Recognition of a FeoA family protein by a nanobody

The surface that the nanobody covered on this FeoA family protein had two parts. On one side lay a helical patch where arginines stood beside leucines, and on the other ran a set of strands with further arginines and an exposed backbone edge. All structures and changes in binding described here were computed, and none was tested by experiment.

The target sequence was: MTDSLRTCPLGVEIEICKVDLTLRNRFRLNELGFREHERMRVIQKAGFGGRVVAHGSERIALDGATAKRILVEVR

The starting nanobody, of 122 residues, was: QVQLQESGGGLVQAGDSLRLSCTTSGSPLSRLVMGWFRQAPGEEREFGASIKTDGSTDYADSVKGRFTISRDNAKNTVYLQMNSLKAEDTAVYYCAAAEYDPDGGFYNFRYWGQGTQVTVSS

The predicted pose of the binder on its target:
Amino acid sequence: MTDSLRTCPLGVEIEICKVDLTLRNRFRLNELGFREHERMRVIQKAGFGGRVVAHGSERIALDGATAKRILVEVR
Amino acid sequence: QVQLQESGGGLVQAGDSLRLSCTTSGSPLSRLVMGWFRQAPGEEREFGASIKTDGSTDYADSVKGRFTISRDNAKNTVYLQMNSLKAEDTAVYYCAAAEYDPDGGFYNFRYWGQGTQVTVSS
């Protein structure tokens, strides 16, 4: 069952399935490691449905609108 | 290149308050999204608070209502006012920065300070 970064549980490892955003933002997120099959963790909620994601040593904050367009599977 | 330096950490008692400061250089604070993260022993670095270029703030649920992030652009300084401290707040606190993103929607905390230790004893 596929979740988004906005709906998946906190603290679990997820695998990126799809980045359903504009070409420009998809490219920018791909450069940060948001690519199909990459693994990350959602470490915290932020305001208004936002999320903070851990990828290695990097921390990426996403607003809720962006987070809901990044499809993931919980691993 | 943006450099960050935290100060104000120390040993305090549960229930006390403490104010952390973070000075920035290499970019005007007005062009940065600033945040405070913390890392307890054996844990991953977790989000505490952020303040965007427009002054809007965001907090992790664990600190909401107790911690306040603020900034003084003229002094290139970001603050974290920590009230009603608990033993669970014991961690190394890191100041972090992301460059302003005109598209909005996401930002990468690319720049980090060295950290300042906060220890809360009961």

Residues are numbered sequentially along each chain rather than by an antibody scheme. In the starting model, binder residues 101 to 109 of the CDR3 loop reached across the helical patch and paired with the strand edge. Framework residues F37, E44, R45, F47 and W112, along with D58 of CDR2, lay against the target's strands. Every mutation was made in the binder, and each trial was compared with the best design so far, the incumbent.

The first trial, D101I+D103E+F106S+Y107F, was predicted to bind far more weakly than the starting design. No reliable pose emerged. Binder D101 and D103 had formed salt bridges with target R28 and R24, Y107 had rested on target A61, and F106 had nestled among target N25, R28, L29, L32 and L62. A small, polar serine would fill that largely hydrophobic site poorly, although the loss could not be assigned to one mutation.

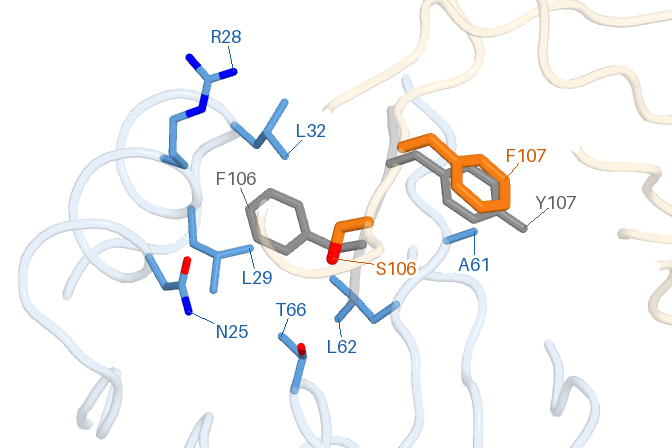
F106S and Y107F are shown near target L29, L32, A61 and L62, with old side chains gray, new ones orange and target residues blue. Each close-up shows one of several predicted models, with close polar atoms joined by dashes; the text counts only contacts that most of the models share.

D58Y+G105L+F106Y+F109Y rendered the binder less potent in the prediction, again without a dependable pose. Binder D58 had hydrogen-bonded to the backbone of target G47, and the backbone of G105 to target D63 and T66. Every replacement added bulk, so crowding was a plausible cause, though its location was unclear.

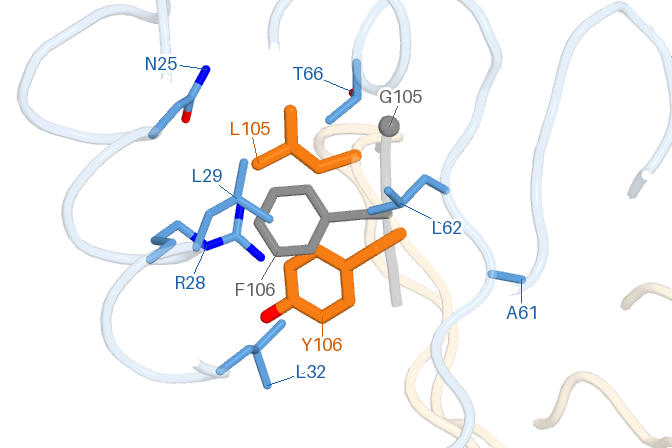
F106Y and G105L are shown with target L29, L32, L62 and T66.

The D101T variant, modelled with the target, seemed no different as a binder and was not retained. Its salt bridge to target R28 became a hydrogen bond, suggesting that the charge at this position mattered little.

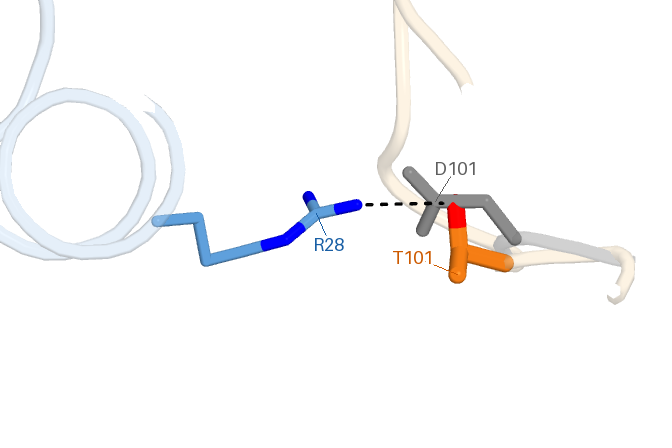
D101T is shown beside target R28.

Swapping in D58G+D101P+D103E+N108H was expected to leave an about equally good binder, so the incumbent stood. G58 lost the hydrogen bond to target G47, and P101 merely leaned on target R28. Meanwhile the longer E103 formed salt bridges with both target R24 and R28, and H108 kept contact with target L32 while trading target I60 for a hydrogen bond to target E58. Gains and losses may have cancelled.

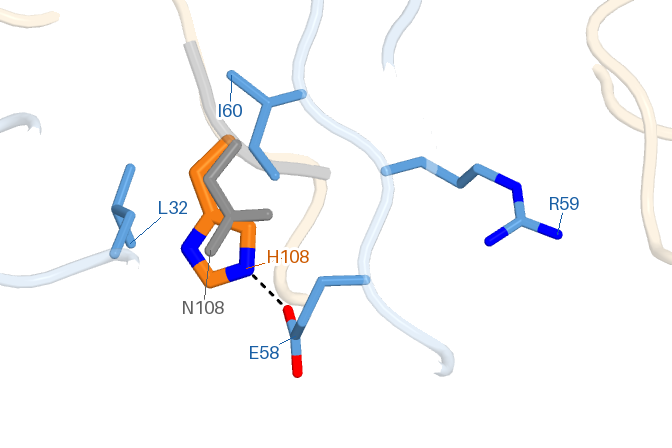
N108H is shown with target L32, E58, R59 and I60.

Set against the incumbent, the D101N variant was computed to bind about the same and was left aside. Like threonine, asparagine replaced the salt bridge to target R28 with a hydrogen bond. A neutral polar group appeared to serve as well as an acid.

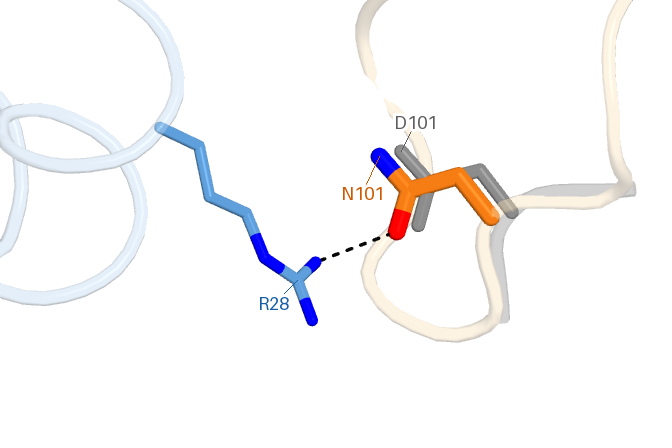
D101N is shown next to target R28.

D58H+D103W+F106L+F109Y made the binder far less potent in the model, and no trustworthy pose was found. The set removed the acids that had met target G47 and R24, and put leucine in place of the broad ring between target L29, L32 and L62. Any of these losses could have contributed.

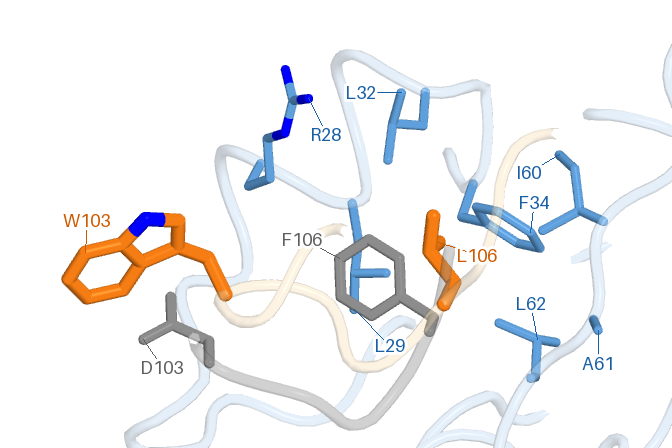
F106L and D103W are shown with target R28, L29, L32 and L62.

The G104D variant emerged from modelling as a seemingly stronger binder, and it became the incumbent. Glycine had made no steady contact, whereas aspartate formed salt bridges with target R24 and R28. Binder D101 gave up its bridge to R28, and F47 its backbone hydrogen bond to target Q44. An acid placed within reach of both arginines apparently outweighed those losses.

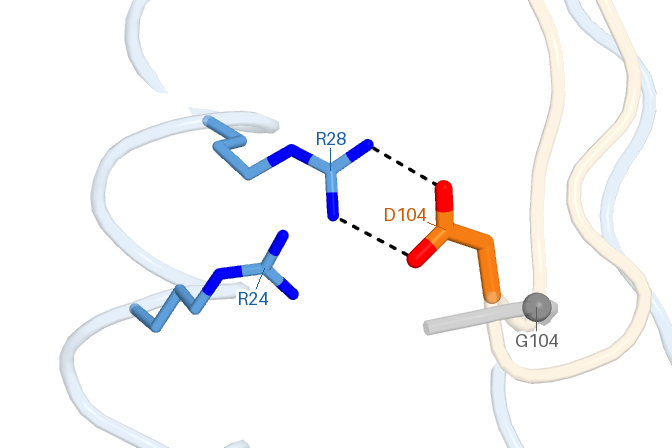
G104D is shown with target R24 and R28.

Introducing Y107I+R110K was predicted to leave a stronger binder, and both mutations were carried forward. I107 kept the backbone hydrogen bond to target A61 but lost the tyrosine's packing there, and neither residue at 110 touched the target steadily. Elsewhere, binder D101 gained a salt bridge to target R24, F47 recovered its bond to target Q44, and F106 shifted from target N25 toward I60. The benefit may have been indirect, and neither mutation could claim it alone.

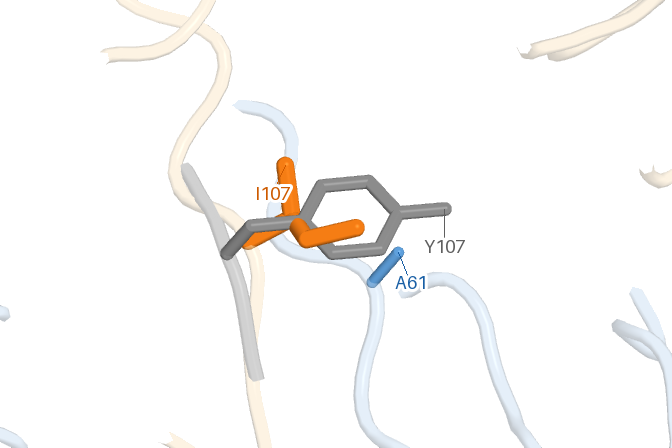
Y107I is shown beside target A61.

Compared with that incumbent, the F109Y variant was computed to bind more tightly, and it took over. Both residues made the same backbone hydrogen bond to target R59. The added hydroxyl found no steady target partner, so the contacts did not explain the gain.

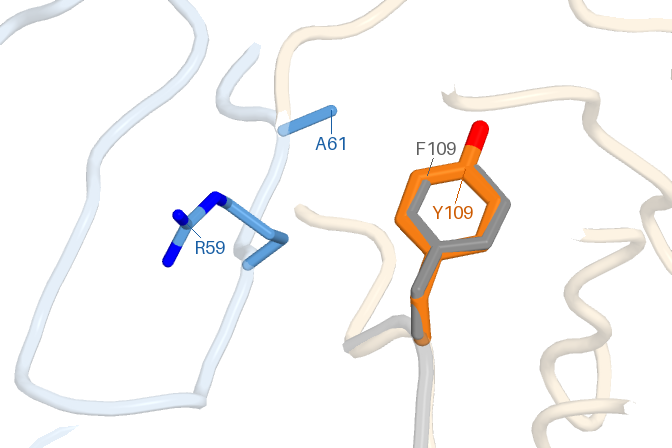
F109Y is shown with target R59 and A61.

G105S+Y109E left the binder far less potent by prediction, with no credible pose. Both positions had bonded through their backbones, G105 to target D63 and T66 and Y109 to target R59. Glycine can adopt conformations that serine resists, and glutamate lacks an aromatic ring, so either change might have unsettled the loop.

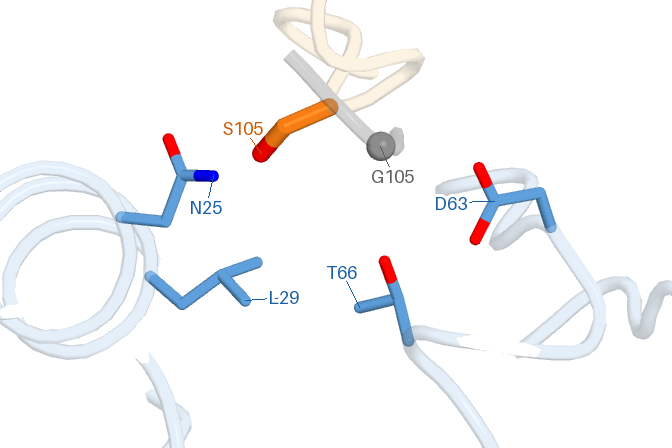
G105S is shown near target N25, L29, D63 and T66, with the variant laid onto the earlier design's pose.

The N108E variant appeared in the model to be a far weaker binder, and its position on the target was uncertain. Asparagine had lain against target L32. A negative charge was probably unwelcome beside that leucine and near target E58, which histidine had reached from the same position.

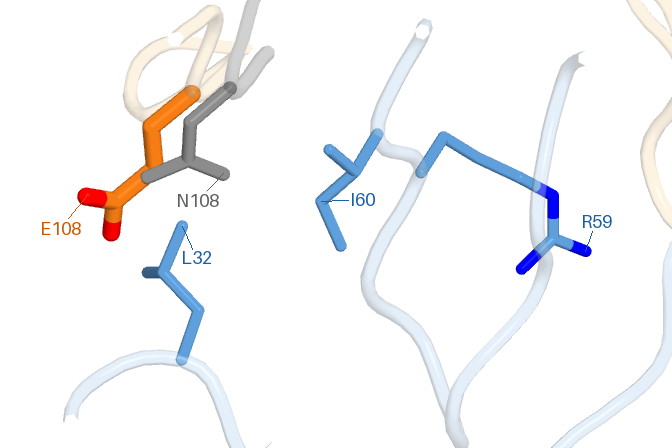
N108E is shown near target L32, R59 and I60, with the variant laid onto the earlier design's pose.

Swapping in F106K was expected to give a far weaker binder, and no pose could be assigned with confidence. The phenylalanine had been surrounded by target R28, L29, L32, I60 and L62. Lysine would bring a positive charge into a greasy site bordered by arginine. This single change suggested that the ring anchored the loop, consistent with the earlier sets containing serine, tyrosine or leucine there.

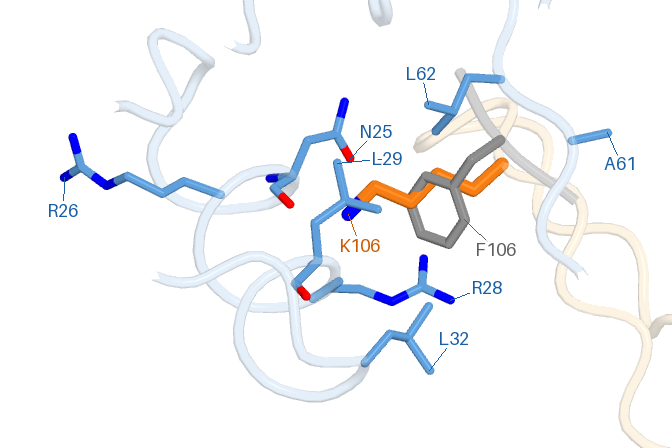
F106K is shown among target R28, L29, L32 and L62, with the variant laid onto the earlier design's pose.

Relative to the incumbent, the N108I variant was predicted to bind far more weakly. The pose shifted, and residue 108 left target L32 for L29, L62 and T66. Binder F37 and R45 lost their hold on target R59, and F47 its hydrogen bond to target Q44. Isoleucine may have favored a competing hydrophobic fit at the expense of the framework contacts.

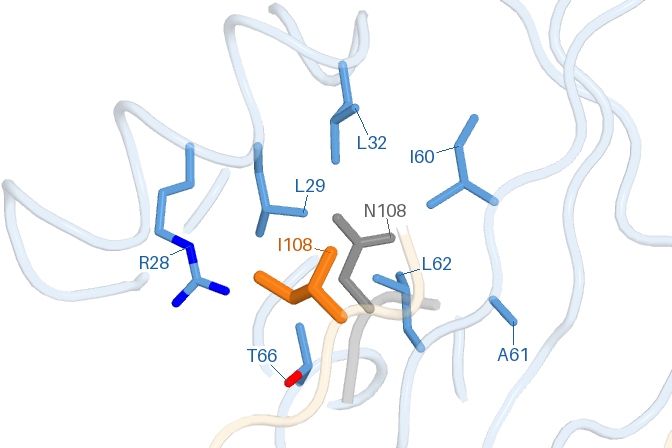
N108I is shown with target L29, L32, L62 and T66, with the old binder laid onto the new pose.

Y100R+D104G+I107Y+Y109F rendered the binder much less potent in the calculation. Y107 and F109 regained packing on target A61 and R59, and position 100 stayed out of steady contact. G104, however, only grazed target R28, where aspartate had bridged R24 and R28. Undoing the favorable mutations at 104 and 109 probably contributed, as might adding a positive charge opposite a basic surface.

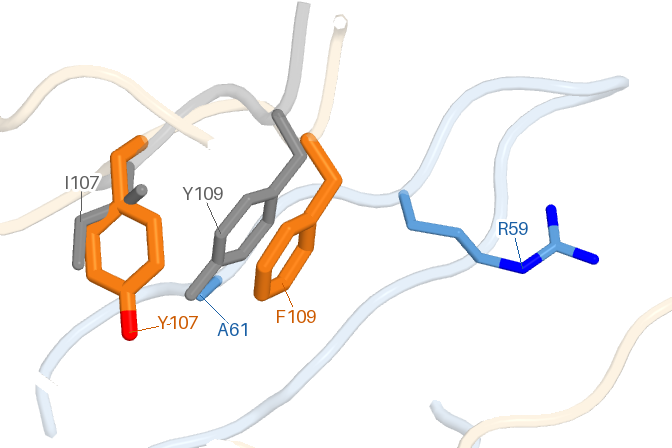
I107Y and Y109F are shown with target R59 and A61.

Modelled in the complex, the T53S+N108E variant seemed a far weaker binder. Position 53 made no steady contact before or after, while E108 left target L32 and only brushed A61. The binder slid to another pose, losing the links from F37 and R45 to target R59 and from E44 to target R41. N108E had already caused a large predicted loss alone, making it the likely cause.

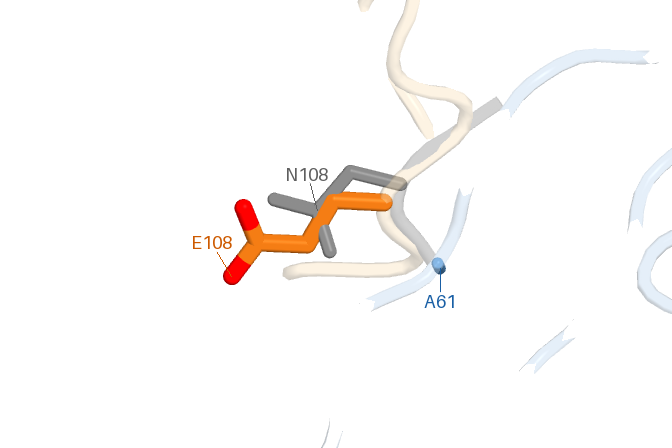
N108E is shown near target A61, with the old binder laid onto the new pose.

Installing D58L+G105R+I107P+Y109R was predicted to leave a much weaker binder, docked in a different way. L58 lay against target A46, A61 and L62, while positions 105, 107 and 109 all lost their backbone bonds to the target. Proline has no amide hydrogen to donate, and the new arginines faced an arginine-rich surface. Both features could have disrupted the pairing.

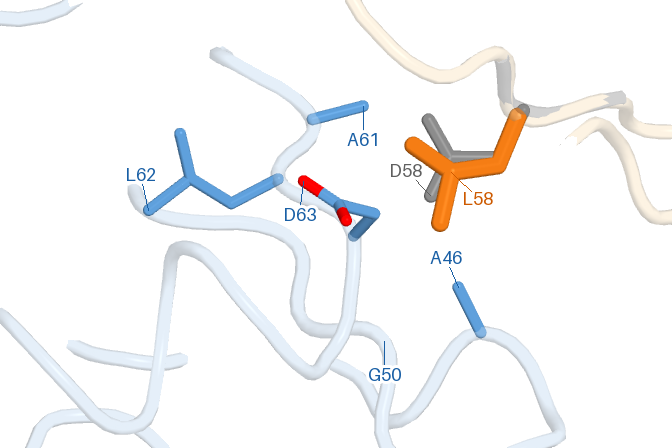
D58L is shown with target A46, A61 and L62, with the old binder laid onto the new pose.

Measured against the incumbent in the model, the D104E+G105Y variant was expected to bind far more weakly. E104 kept a salt bridge to target R28 but not R24, and binder D101 also lost R24. Y105 touched target N25 in place of glycine's backbone bonds to D63 and T66. The bulky ring may have displaced the loop, though the longer acid could have shared the blame.

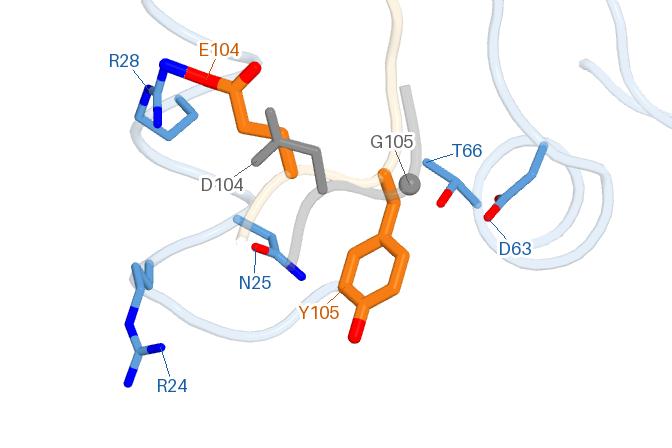
G105Y and D104E are shown with target R24, N25, R28, D63 and T66.

D58S lowered the binder's predicted potency. Aspartate had rested on target A46 and hydrogen-bonded to the backbone of target G47, whereas the shorter serine scarcely reached either. That contact therefore seemed useful, and its loss in the earlier D58G set may have been offset by the accompanying mutations.

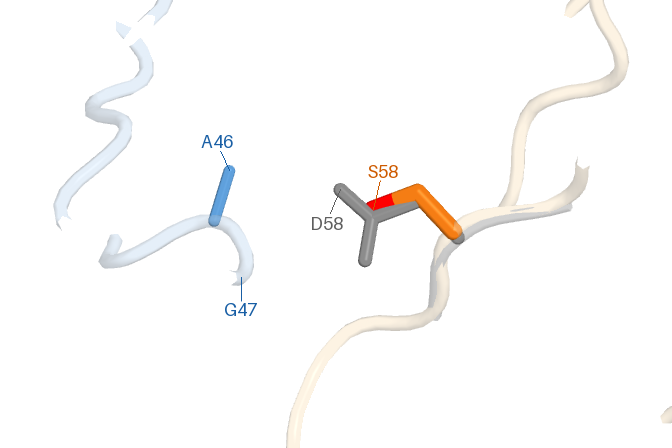
D58S is shown beside target A46 and G47.

The T53S+Y100P+D104Y+I107Y variant was, as modelled, a seemingly stronger binder, and it replaced the incumbent. Y104 exchanged the aspartate's salt bridges for packing against target R24, N25 and R28, and binder D101 lost its bridges too. Y107 again rested on target A61, and binder E46 gained a salt bridge to target R41, while S53 and P100 made no steady contact. An aromatic face can lie favorably against arginine, and proline might have stiffened the loop, but no mutation's share was isolated.

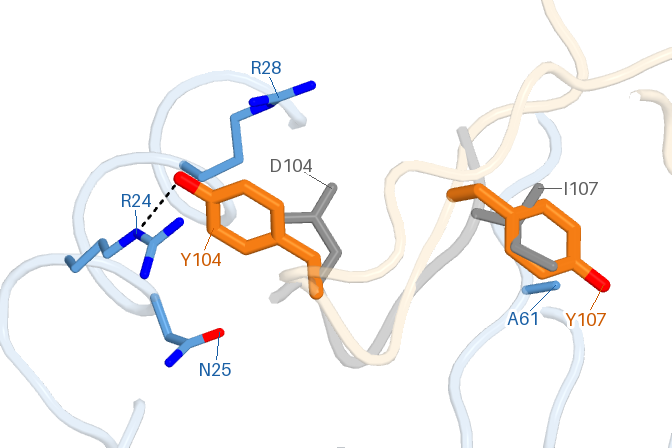
D104Y and I107Y are shown with target R24, N25, R28 and A61.

This design was the best overall, with a confidently modelled interface and far stronger predicted binding than the start. It carried T53S+Y100P+G104Y+F109Y+R110K, position 107 having returned to tyrosine.

Its sequence was: QVQLQESGGGLVQAGDSLRLSCTTSGSPLSRLVMGWFRQAPGEEREFGASIKSDGSTDYADSVKGRFTISRDNAKNTVYLQMNSLKAEDTAVYYCAAAEPDPDYGFYNYKYWGQGTQVTVSS

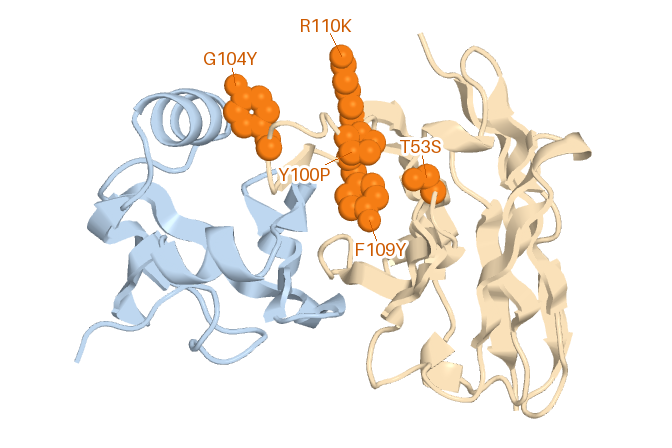
The whole final complex is shown with the target pale blue, the binder pale orange and the side chains that differ from the start as orange spheres.

Taken together, the predictions favored a binder that set phenylalanine at 106 among target L29, L32 and L62 and paired the backbones of 105, 107 and 109 with target D63, A61 and R59. Glycine was preferred at 105, since every set that replaced it fared worse. Position 107 accepted tyrosine or isoleucine, and 109 did better with tyrosine than phenylalanine. Position 108 appeared to want a neutral polar residue against target L32, namely asparagine or possibly histidine.

The predictions also favored engaging target R24 and R28 from position 104, with aspartate or, in the final combination, tyrosine, while the charge at 101 was dispensable. On the strands they favored aspartate at binder 58, reaching target G47, and a pose that kept binder F37, R45 and W112 on target R59, F47 near target Q44, and E44 and E46 on target R41. The changes to avoid were a positive charge at 106, an acid or a branched hydrophobic residue at 108, serine at 58, and combinations that broke the loop's backbone pairing with the target.